Editing a minibinder against a phospholipid transport protein

The target is a phospholipid transport system transporter-binding protein from Gammaproteobacteria, or possibly one domain of it.

Target sequence: MTPTLTETAPGRFELAGEVTFATVTRLWQRSRSQLARCRGSVTLDLGGIEHADSAAFALLLEWLRLARCRGFELRLIHPPERLRTMARAYDLDVILPFHG

The site is mostly helical, with hydrophobic side chains lying alongside several charged ones. An 84-residue minibinder meets it mainly through its first two helices.

Starting binder: MSRREQRRRLKSLLDMLYDLFEGAGDADGIRFFLEARESILDALTDPEIRDILADVMDGLAAAEDAAERREVLERARREVRRLI

Predicted starting complex, target first:
């Protein structure tokens, strides 16, 4: 499944599809330009992720860095349970801004 | 975050890198991960611990094939285990 990042309202994005080593480069390239224009608080809904591997965390860290560089707050909502489990295994659940 | 906690995080990040390179093998995934170097380093704040990870990332970028990347990671994991 081709991943998509869609702005559904100002500062609200939905991520859907496959977020894996095969897809993260294109997803980063597209998302970078979309998110670089953001200010204030940005919410990224992860509920549409169908499959993710460890490459997803490199992408999430890139988005977190972009948020810091641009000065906006990043919020990650509805992470699939598998993604949460992987985040805990990698000790990244305390760094990544997961919000209910 | 304490220096001990950052050493633990370094180990977890090396495990993440190992899982990626063992599972992926895909050139696009590997390239993205190497280009995300600064974002990965930002998970650490202690300069000495950051430098260890930076050297690992540089070794991964310089490696010519999967076997060399695996050796870089296995060596790094042994070294970090010694520090913890």
């Amino acid at each position: 499944m081709t991943p998509t990042l869609t702005e559904t309202a100002p500062g609200r994005f939905e991520l859907a599809g496959e977020v894996t080593f095969a897809t993260v480069t294109r997803l980063w390239q597209r998302s970078r330009s979309q998110l670089a224009r953001c200010r204030g608080s940005v919410t990224l809904d992860l509920g549409g992720i169908e499959h993710a591997d460890s490459a997803a965390f490199a992408l999430l860290l890139e988005w977190l860095r972009l948020a810091r560089c641009r000065g906006f707050e990043l919020r990650l909502i509805h992470p699939p349970e598998r993604l949460r489990t992987m985040a805990r295994a990698y000790d990244l659940d305390v760094i990544l801004p997961f919000h209910g | 975050m304490s220096r001990r906690e950052q050493r633990r995080r370094l180990k977890s990040l090396l495990d993440m890198l190992y899982d990626l390179f063992e599972g992926a093998g895909d050139a696009d995934g590997i390239r993205f991960f190497l280009e995300a170097r600064e974002s990965i380093l930002d998970a650490l704040t202690d300069p000495e611990i950051r430098d260890i990870l930076a050297d690992v990332m540089d070794g991964l970028a310089a490696a010519e094939d999967a076997a060399e990347r695996r050796e870089v990671l296995e060596r790094a994991r042994r070294e970090v285990r010694r520090l913890i």

Binder helix 1 reaches target Phe21, Ser54, Ala55, Tyr90, Asp91 and Ile95, while helix 2 runs from target Val24 and Trp28 to Glu62 and Arg65. The structures and binding effects described here, however plausible, are computed rather than measured. Each variant is made from and compared with the baseline, the best design so far.

What does Arg8Pro/Asp15Glu/Phe33Tyr do to binding?

Prediction: It weakens binding. Binder Tyr33 adds target Phe21 and Ala55 to the Ala58 contact that phenylalanine makes, while position 15 still only grazes target Tyr90. Position 8 has no steady contact either way, but proline may disturb helix 1. The three effects cannot be separated.

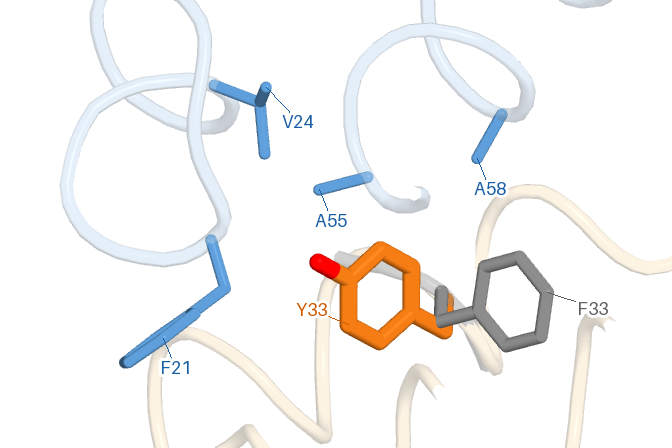
Phe33Tyr, with the old side chain in gray, the new in orange, and target Phe21, Val24, Ala55 and Ala58 in blue. These views use one predicted model apiece and draw its polar contacts as dashes; the text counts only contacts that most of the models share.

Does Gly23Trp/Phe32Arg/Ser39Trp reduce the binder's hold on the target?

Prediction: Yes, greatly, and no reliable bound arrangement emerges. In the baseline, binder Gly23 skims target Phe21, Phe32 fills a largely hydrophobic patch, and Ser39 hydrogen-bonds to target Glu62. Burying a charge at 32 or crowding position 39 could each explain the loss.

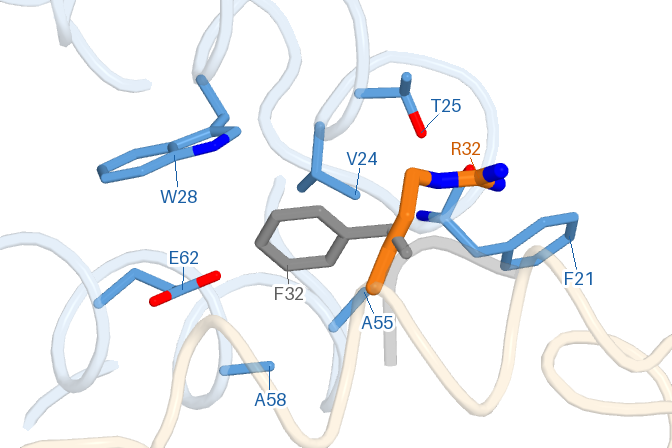
Phe32Arg overlaid on the baseline pose, near target Val24, Trp28, Ala58 and Glu62.

What is the expected affinity change for Asp28Glu?

Prediction: An increase, and this becomes the baseline. The helix 2 residue gives up a backbone hydrogen bond to target Thr25 and only brushes target Phe21 and Ala22. Meanwhile, binder Met16 gains a backbone hydrogen bond to target Ser54 and packing against Ser54 and Phe57, so the benefit may be indirect.

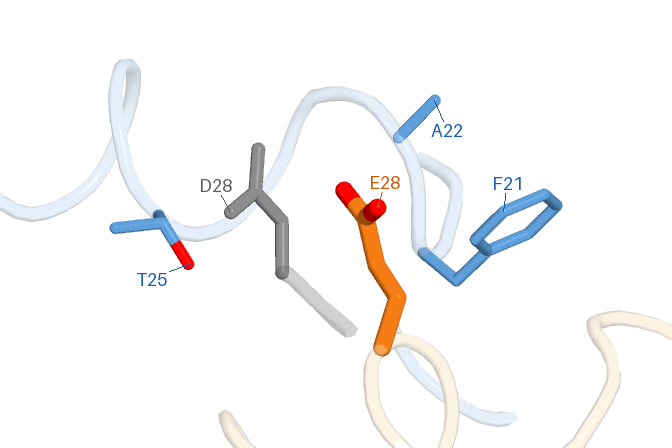
Asp28Glu beside target Phe21, Ala22 and Thr25.

Is Ser12Ala/Leu20Tyr/Gly59Glu bad news for binding?

Prediction: No, it is good news, and all three edits carry forward. Binder Ala12 keeps target Tyr90 and adds Asp91. Binder Tyr20 keeps target Ala55 and adds packing and a backbone hydrogen bond with Ser54. Binder Arg9 and Leu13 gain packing against target Asp91 and Leu92, respectively, though Met16 loses its recently gained packing. Position 59 makes no steady contact, but replacing glycine may stabilize helix 3. No single edit can claim the gain.

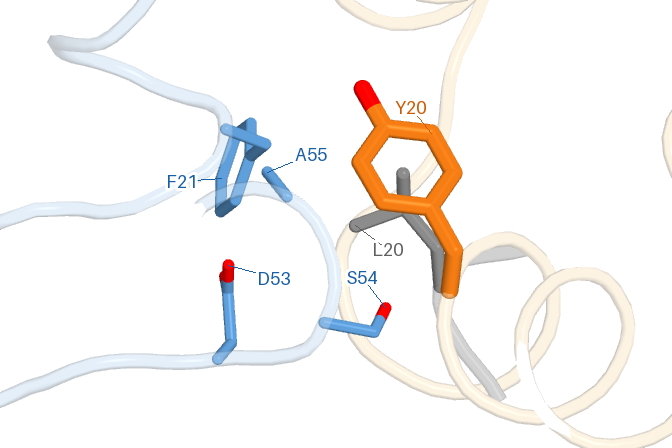
Leu20Tyr with target Phe21, Asp53, Ser54 and Ala55.

What would you expect if Glu35Asp were applied to the binder?

Prediction: Weaker binding, likely. Glu35, in helix 2, lightly touches target Trp28 and Glu62, whereas aspartate reaches only Glu62. With charge unchanged, the cost may come from shorter reach or aspartate's lower helix propensity.

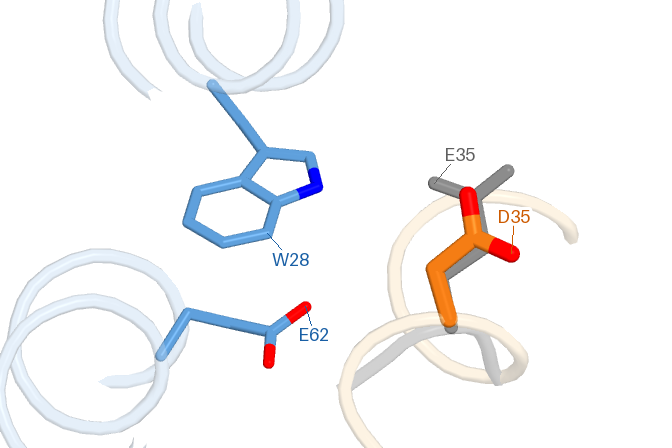
Glu35Asp beside target Trp28 and Glu62.

What does Ile40Phe do to binding?

Prediction: It weakens binding. In helix 2, isoleucine just reaches target Leu61, while phenylalanine rests against both Ala58 and Leu61. Binder Glu28 gains a backbone hydrogen bond to target Thr25, but binder Leu13 and Ser39 lose their packing with target Leu92 and Arg65. The ring may improve its own fit at its neighbors' expense.

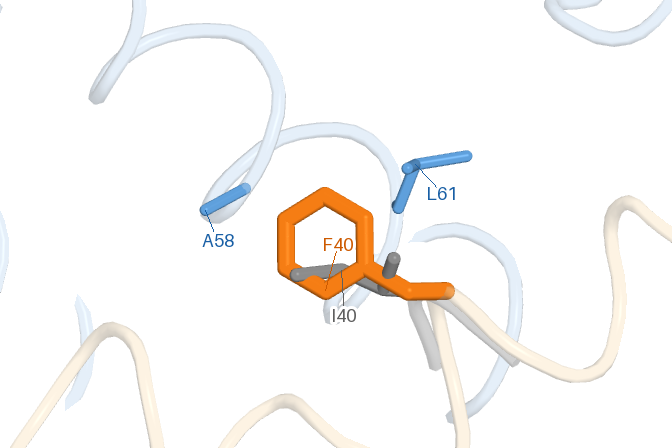
Ile40Phe with target Ala58 and Leu61.

Does Arg8His/Asp19Tyr loosen the binder's hold?

Prediction: Yes, by a large margin. In the current baseline, binder Arg8 forms a salt bridge with target Asp91, which histidine loses. Binder Asp19 hydrogen-bonds to target Tyr90, whereas tyrosine merely brushes Tyr90 and Ser54. Helix 1 thus gives up two polar links, and either loss could matter.

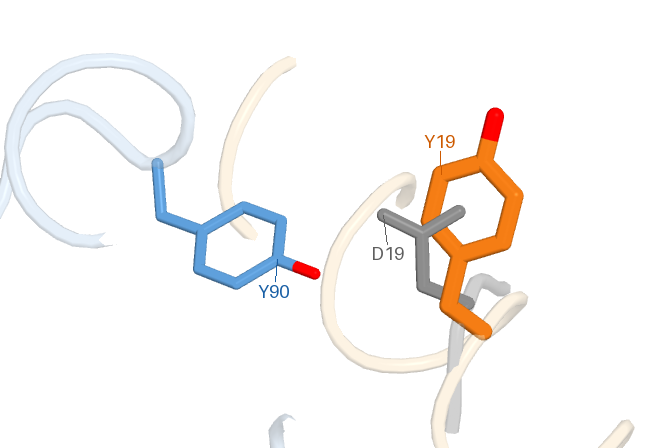
Asp19Tyr beside target Tyr90.

What affinity change is expected for Arg9His?

Prediction: A large decrease, with no dependable placement of the binder. Arg9, in helix 1, lies against target Asp91 and Ile95 and forms a salt bridge with the aspartate. Histidine is shorter and mostly neutral, so it probably cannot supply the same reach or charge.

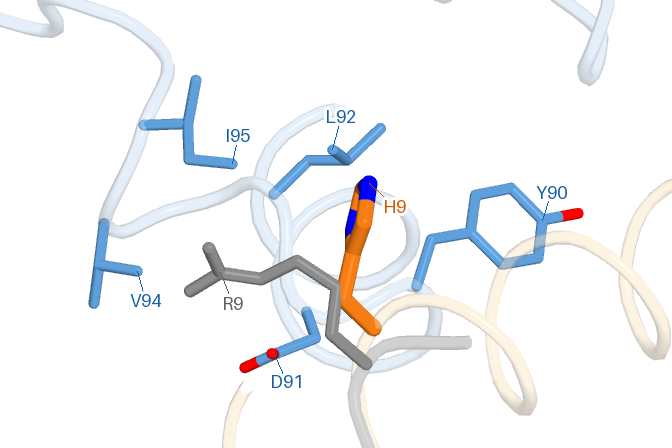
Arg9His overlaid on the baseline pose, near target Tyr90, Asp91 and Ile95.

Is Leu13Tyr bad news for binding?

Prediction: Yes, very bad news, and the bound pose becomes uncertain. Leu13, in helix 1, makes a hydrophobic contact with target Leu92. A larger ring tipped with a hydroxyl may not fit that space.

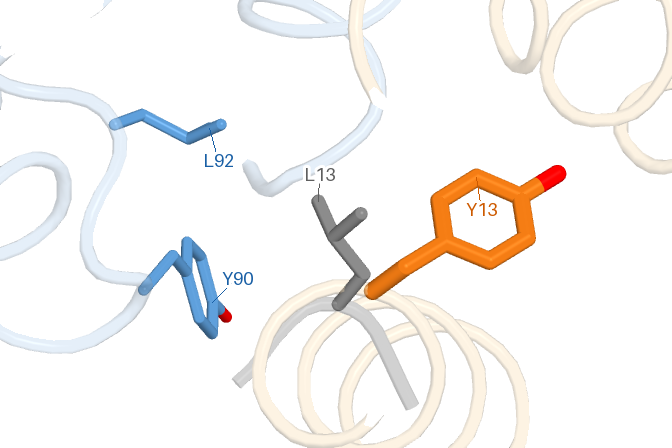
Leu13Tyr with target Tyr90 and Leu92.

What would you expect from Phe32Leu?

Prediction: Much weaker binding, probably, with no convincing docked structure. From helix 2, Phe32 spans target Val24, Thr25, Trp28, Ala58 and Leu59. Leucine is also hydrophobic, which suggests that this patch needs the ring's size and flat shape as well.

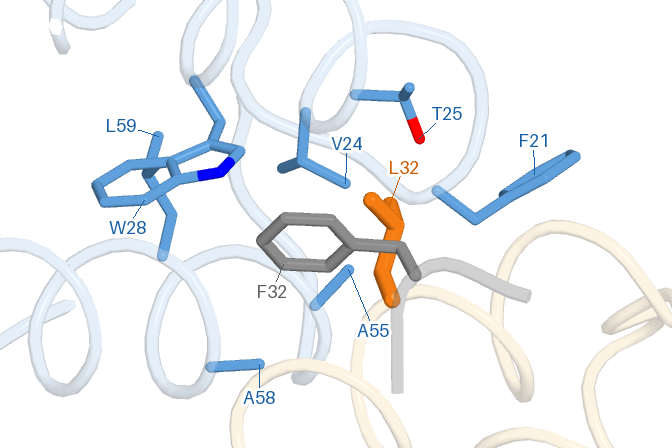
Phe32Leu overlaid on the baseline pose, among target Val24, Thr25, Trp28, Ala58 and Leu59.

What does Ile40Leu do to binding?

Prediction: It weakens binding sharply. Both side chains only graze target Leu61, so the local contact does not explain the drop. As with phenylalanine here, binder Leu13 and Ser39 lose packing with target Leu92 and Arg65. Isoleucine's shape may help position the two helices.

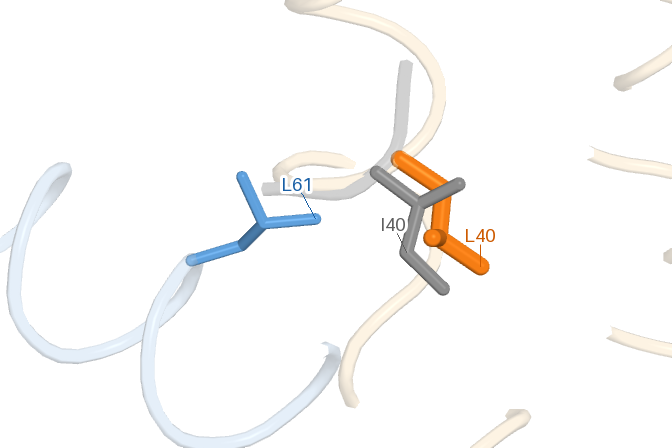
Ile40Leu beside target Leu61.

Does Arg8Lys reduce how well the binder holds on?

Prediction: Yes, greatly. Lysine keeps the positive charge but loses the salt bridge to target Asp91, and binder Leu13 no longer rests on target Leu92. Arginine's longer reach and forked tip may be what sustain the bridge.

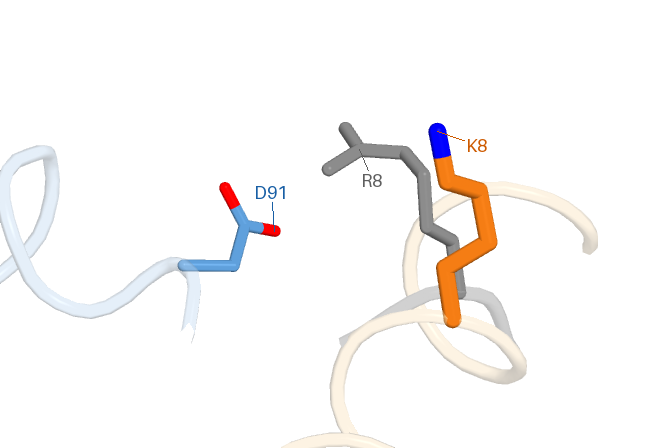
Arg8Lys beside target Asp91.

What is the expected affinity change for Phe33Leu/Ser39Ala/Asp42Ser?

Prediction: A decrease. Along helix 2, position 33 has no steady contact before or after. Ala39 preserves serine's packing but loses its hydrogen bond to target Glu62. Ser42 trades a salt bridge with target Arg65 for a faint touch on Arg68. The lost polar links are plausible causes, though neither is isolated.

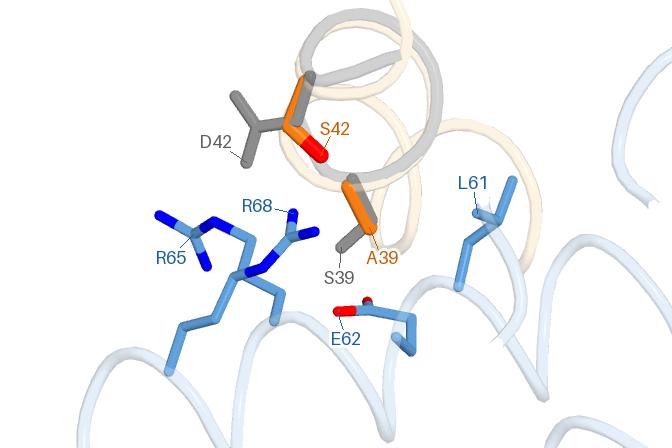
Ser39Ala/Asp42Ser with target Leu61, Glu62, Arg65 and Arg68.

Is Met16Glu/Ala36Lys bad news for binding?

Prediction: Yes, very bad news, and the binder shifts. Position 16 leaves target Tyr90 to hydrogen-bond with Ser54, beside the acidic Asp53. Where binder Ala36 simply rests on target Glu62, lysine forms a salt bridge but also approaches the positive Arg65. Binder Arg9 loses its bridge to target Asp91. The new polar contacts apparently fail to repay the displacement.

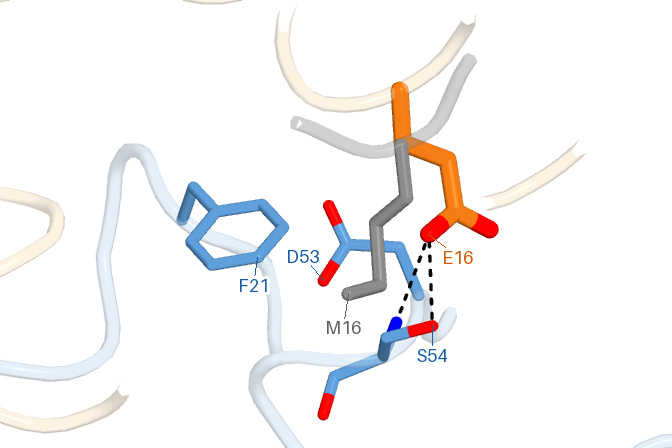
Met16Glu near target Phe21, Asp53 and Ser54, with the old binder overlaid on the new pose.

What would you expect if the binder carried Phe32Trp/Ala36Phe?

Prediction: Much weaker binding, likely. Binder Trp32 gains target Ala55 and a hydrogen bond to Thr25, but loses Trp28 and Leu59. Binder Phe36 extends beyond target Glu62 to Trp28 and Ala58. Two enlarged side chains a helical turn apart may compete for one patch.

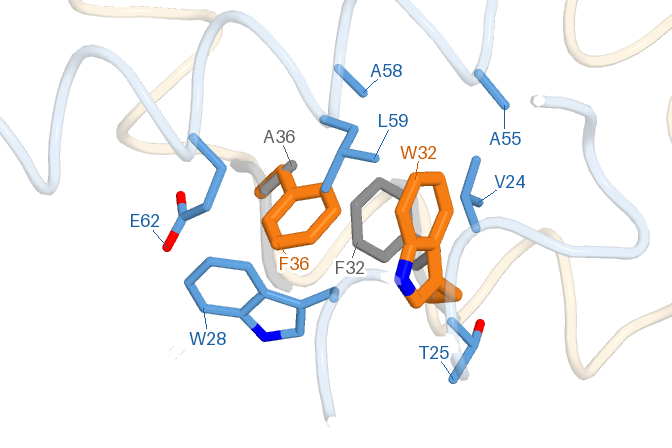
Phe32Trp/Ala36Phe among target Thr25, Trp28, Ala58, Leu59 and Glu62.

What does Ala12Thr/Leu13Pro/Asp42Ile do to binding?

Prediction: It weakens binding severely, leaving no trustworthy pose. In the baseline, binder Ala12 and Leu13 cover target Tyr90 through Leu92, and binder Asp42 pairs with target Arg65. Proline may break helix 1, threonine suits helices less than alanine, and isoleucine cannot form a salt bridge. Any could contribute.

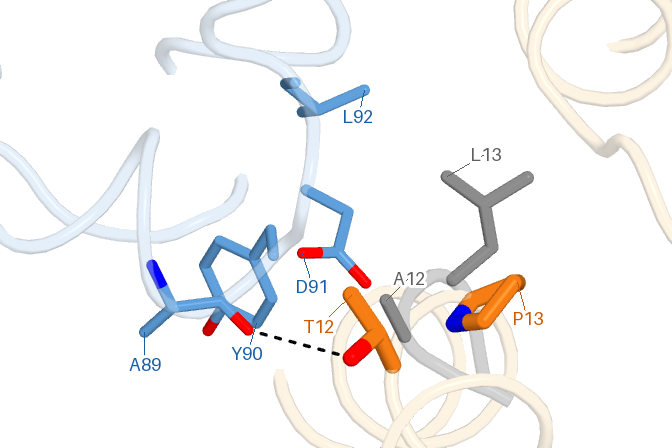
Ala12Thr/Leu13Pro with target Ala89, Tyr90, Asp91 and Leu92.

Does Ser39Asp loosen the binder's hold?

Prediction: Yes, greatly, and the binder cannot be placed with confidence. Ser39 fits against target Leu61, Glu62 and Arg65 and hydrogen-bonds to Glu62. Aspartate would put a negative charge beside that glutamate, probably replacing attraction with repulsion.

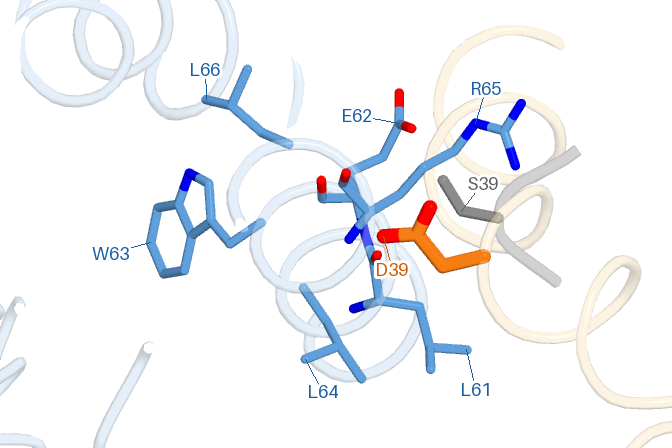
Ser39Asp overlaid on the baseline pose, near target Leu61, Glu62 and Arg65.

What affinity change is expected for Lys11Glu/Ala43Val?

Prediction: An increase, and both edits are kept. In helix 2, Ala43 hardly reaches target Ile95, while valine settles against Leu61 and Ile95. Filling this hydrophobic gap is a plausible reason. Position 11 has no steady contact either way, but its charge reversal could also contribute.

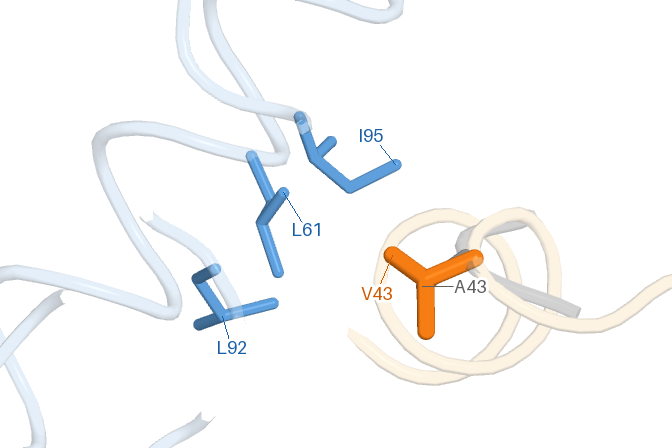
Ala43Val with target Leu61, Leu92 and Ile95.

This last variant is the overall best, predicted to bind far better than the start. It carries Lys11Glu/Ser12Ala/Leu20Tyr/Asp28Glu/Ala43Val/Gly59Glu.

Final binder: MSRREQRRRLEALLDMLYDYFEGAGDAEGIRFFLEARESILDVLTDPEIRDILADVMDELAAAEDAAERREVLERARREVRRLI

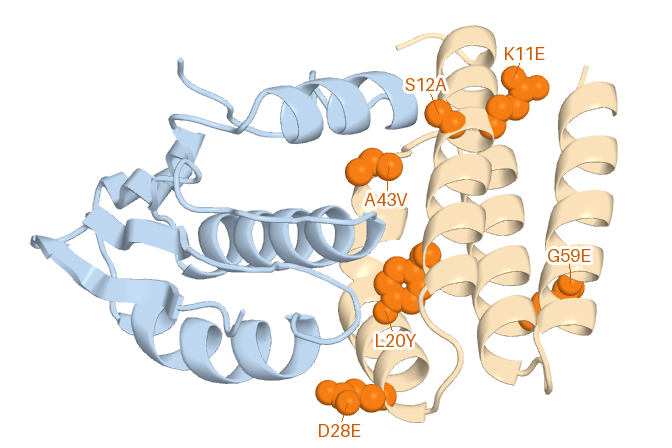
The final complex, with the target pale blue, the binder pale orange, and side chains that differ from the start as orange spheres.

On binder helix 1, the predictions favor arginine at 9 for target Asp91, and also at 8, although that salt bridge is not a steady feature of the final complex. Around target Tyr90 and Leu92, they favor a small Ala12, hydrophobic Leu13 and Met16, and a hydrogen-bonding Asp19, with Tyr20 beside target Ser54 and Ala55. Of these five, only Leu13 is examined alone.

On helix 2, they favor Phe32 on the hydrophobic patch, isoleucine at 40, and glutamate over aspartate at 28 and 35. In the final complex, binder Glu35 hydrogen-bonds to target Trp28 and pairs with target Arg32. Small Ala36 and Ser39 suit target Glu62, Asp42 complements target Arg65, and Val43 reaches target Leu61 and Ile95, though this evidence comes mostly from combined edits. The predictions argue against proline in helix 1, negative charge at 39, and bulk that adds local contacts while displacing others. Even conservative swaps at 8, 32 and 40 are strongly disfavored.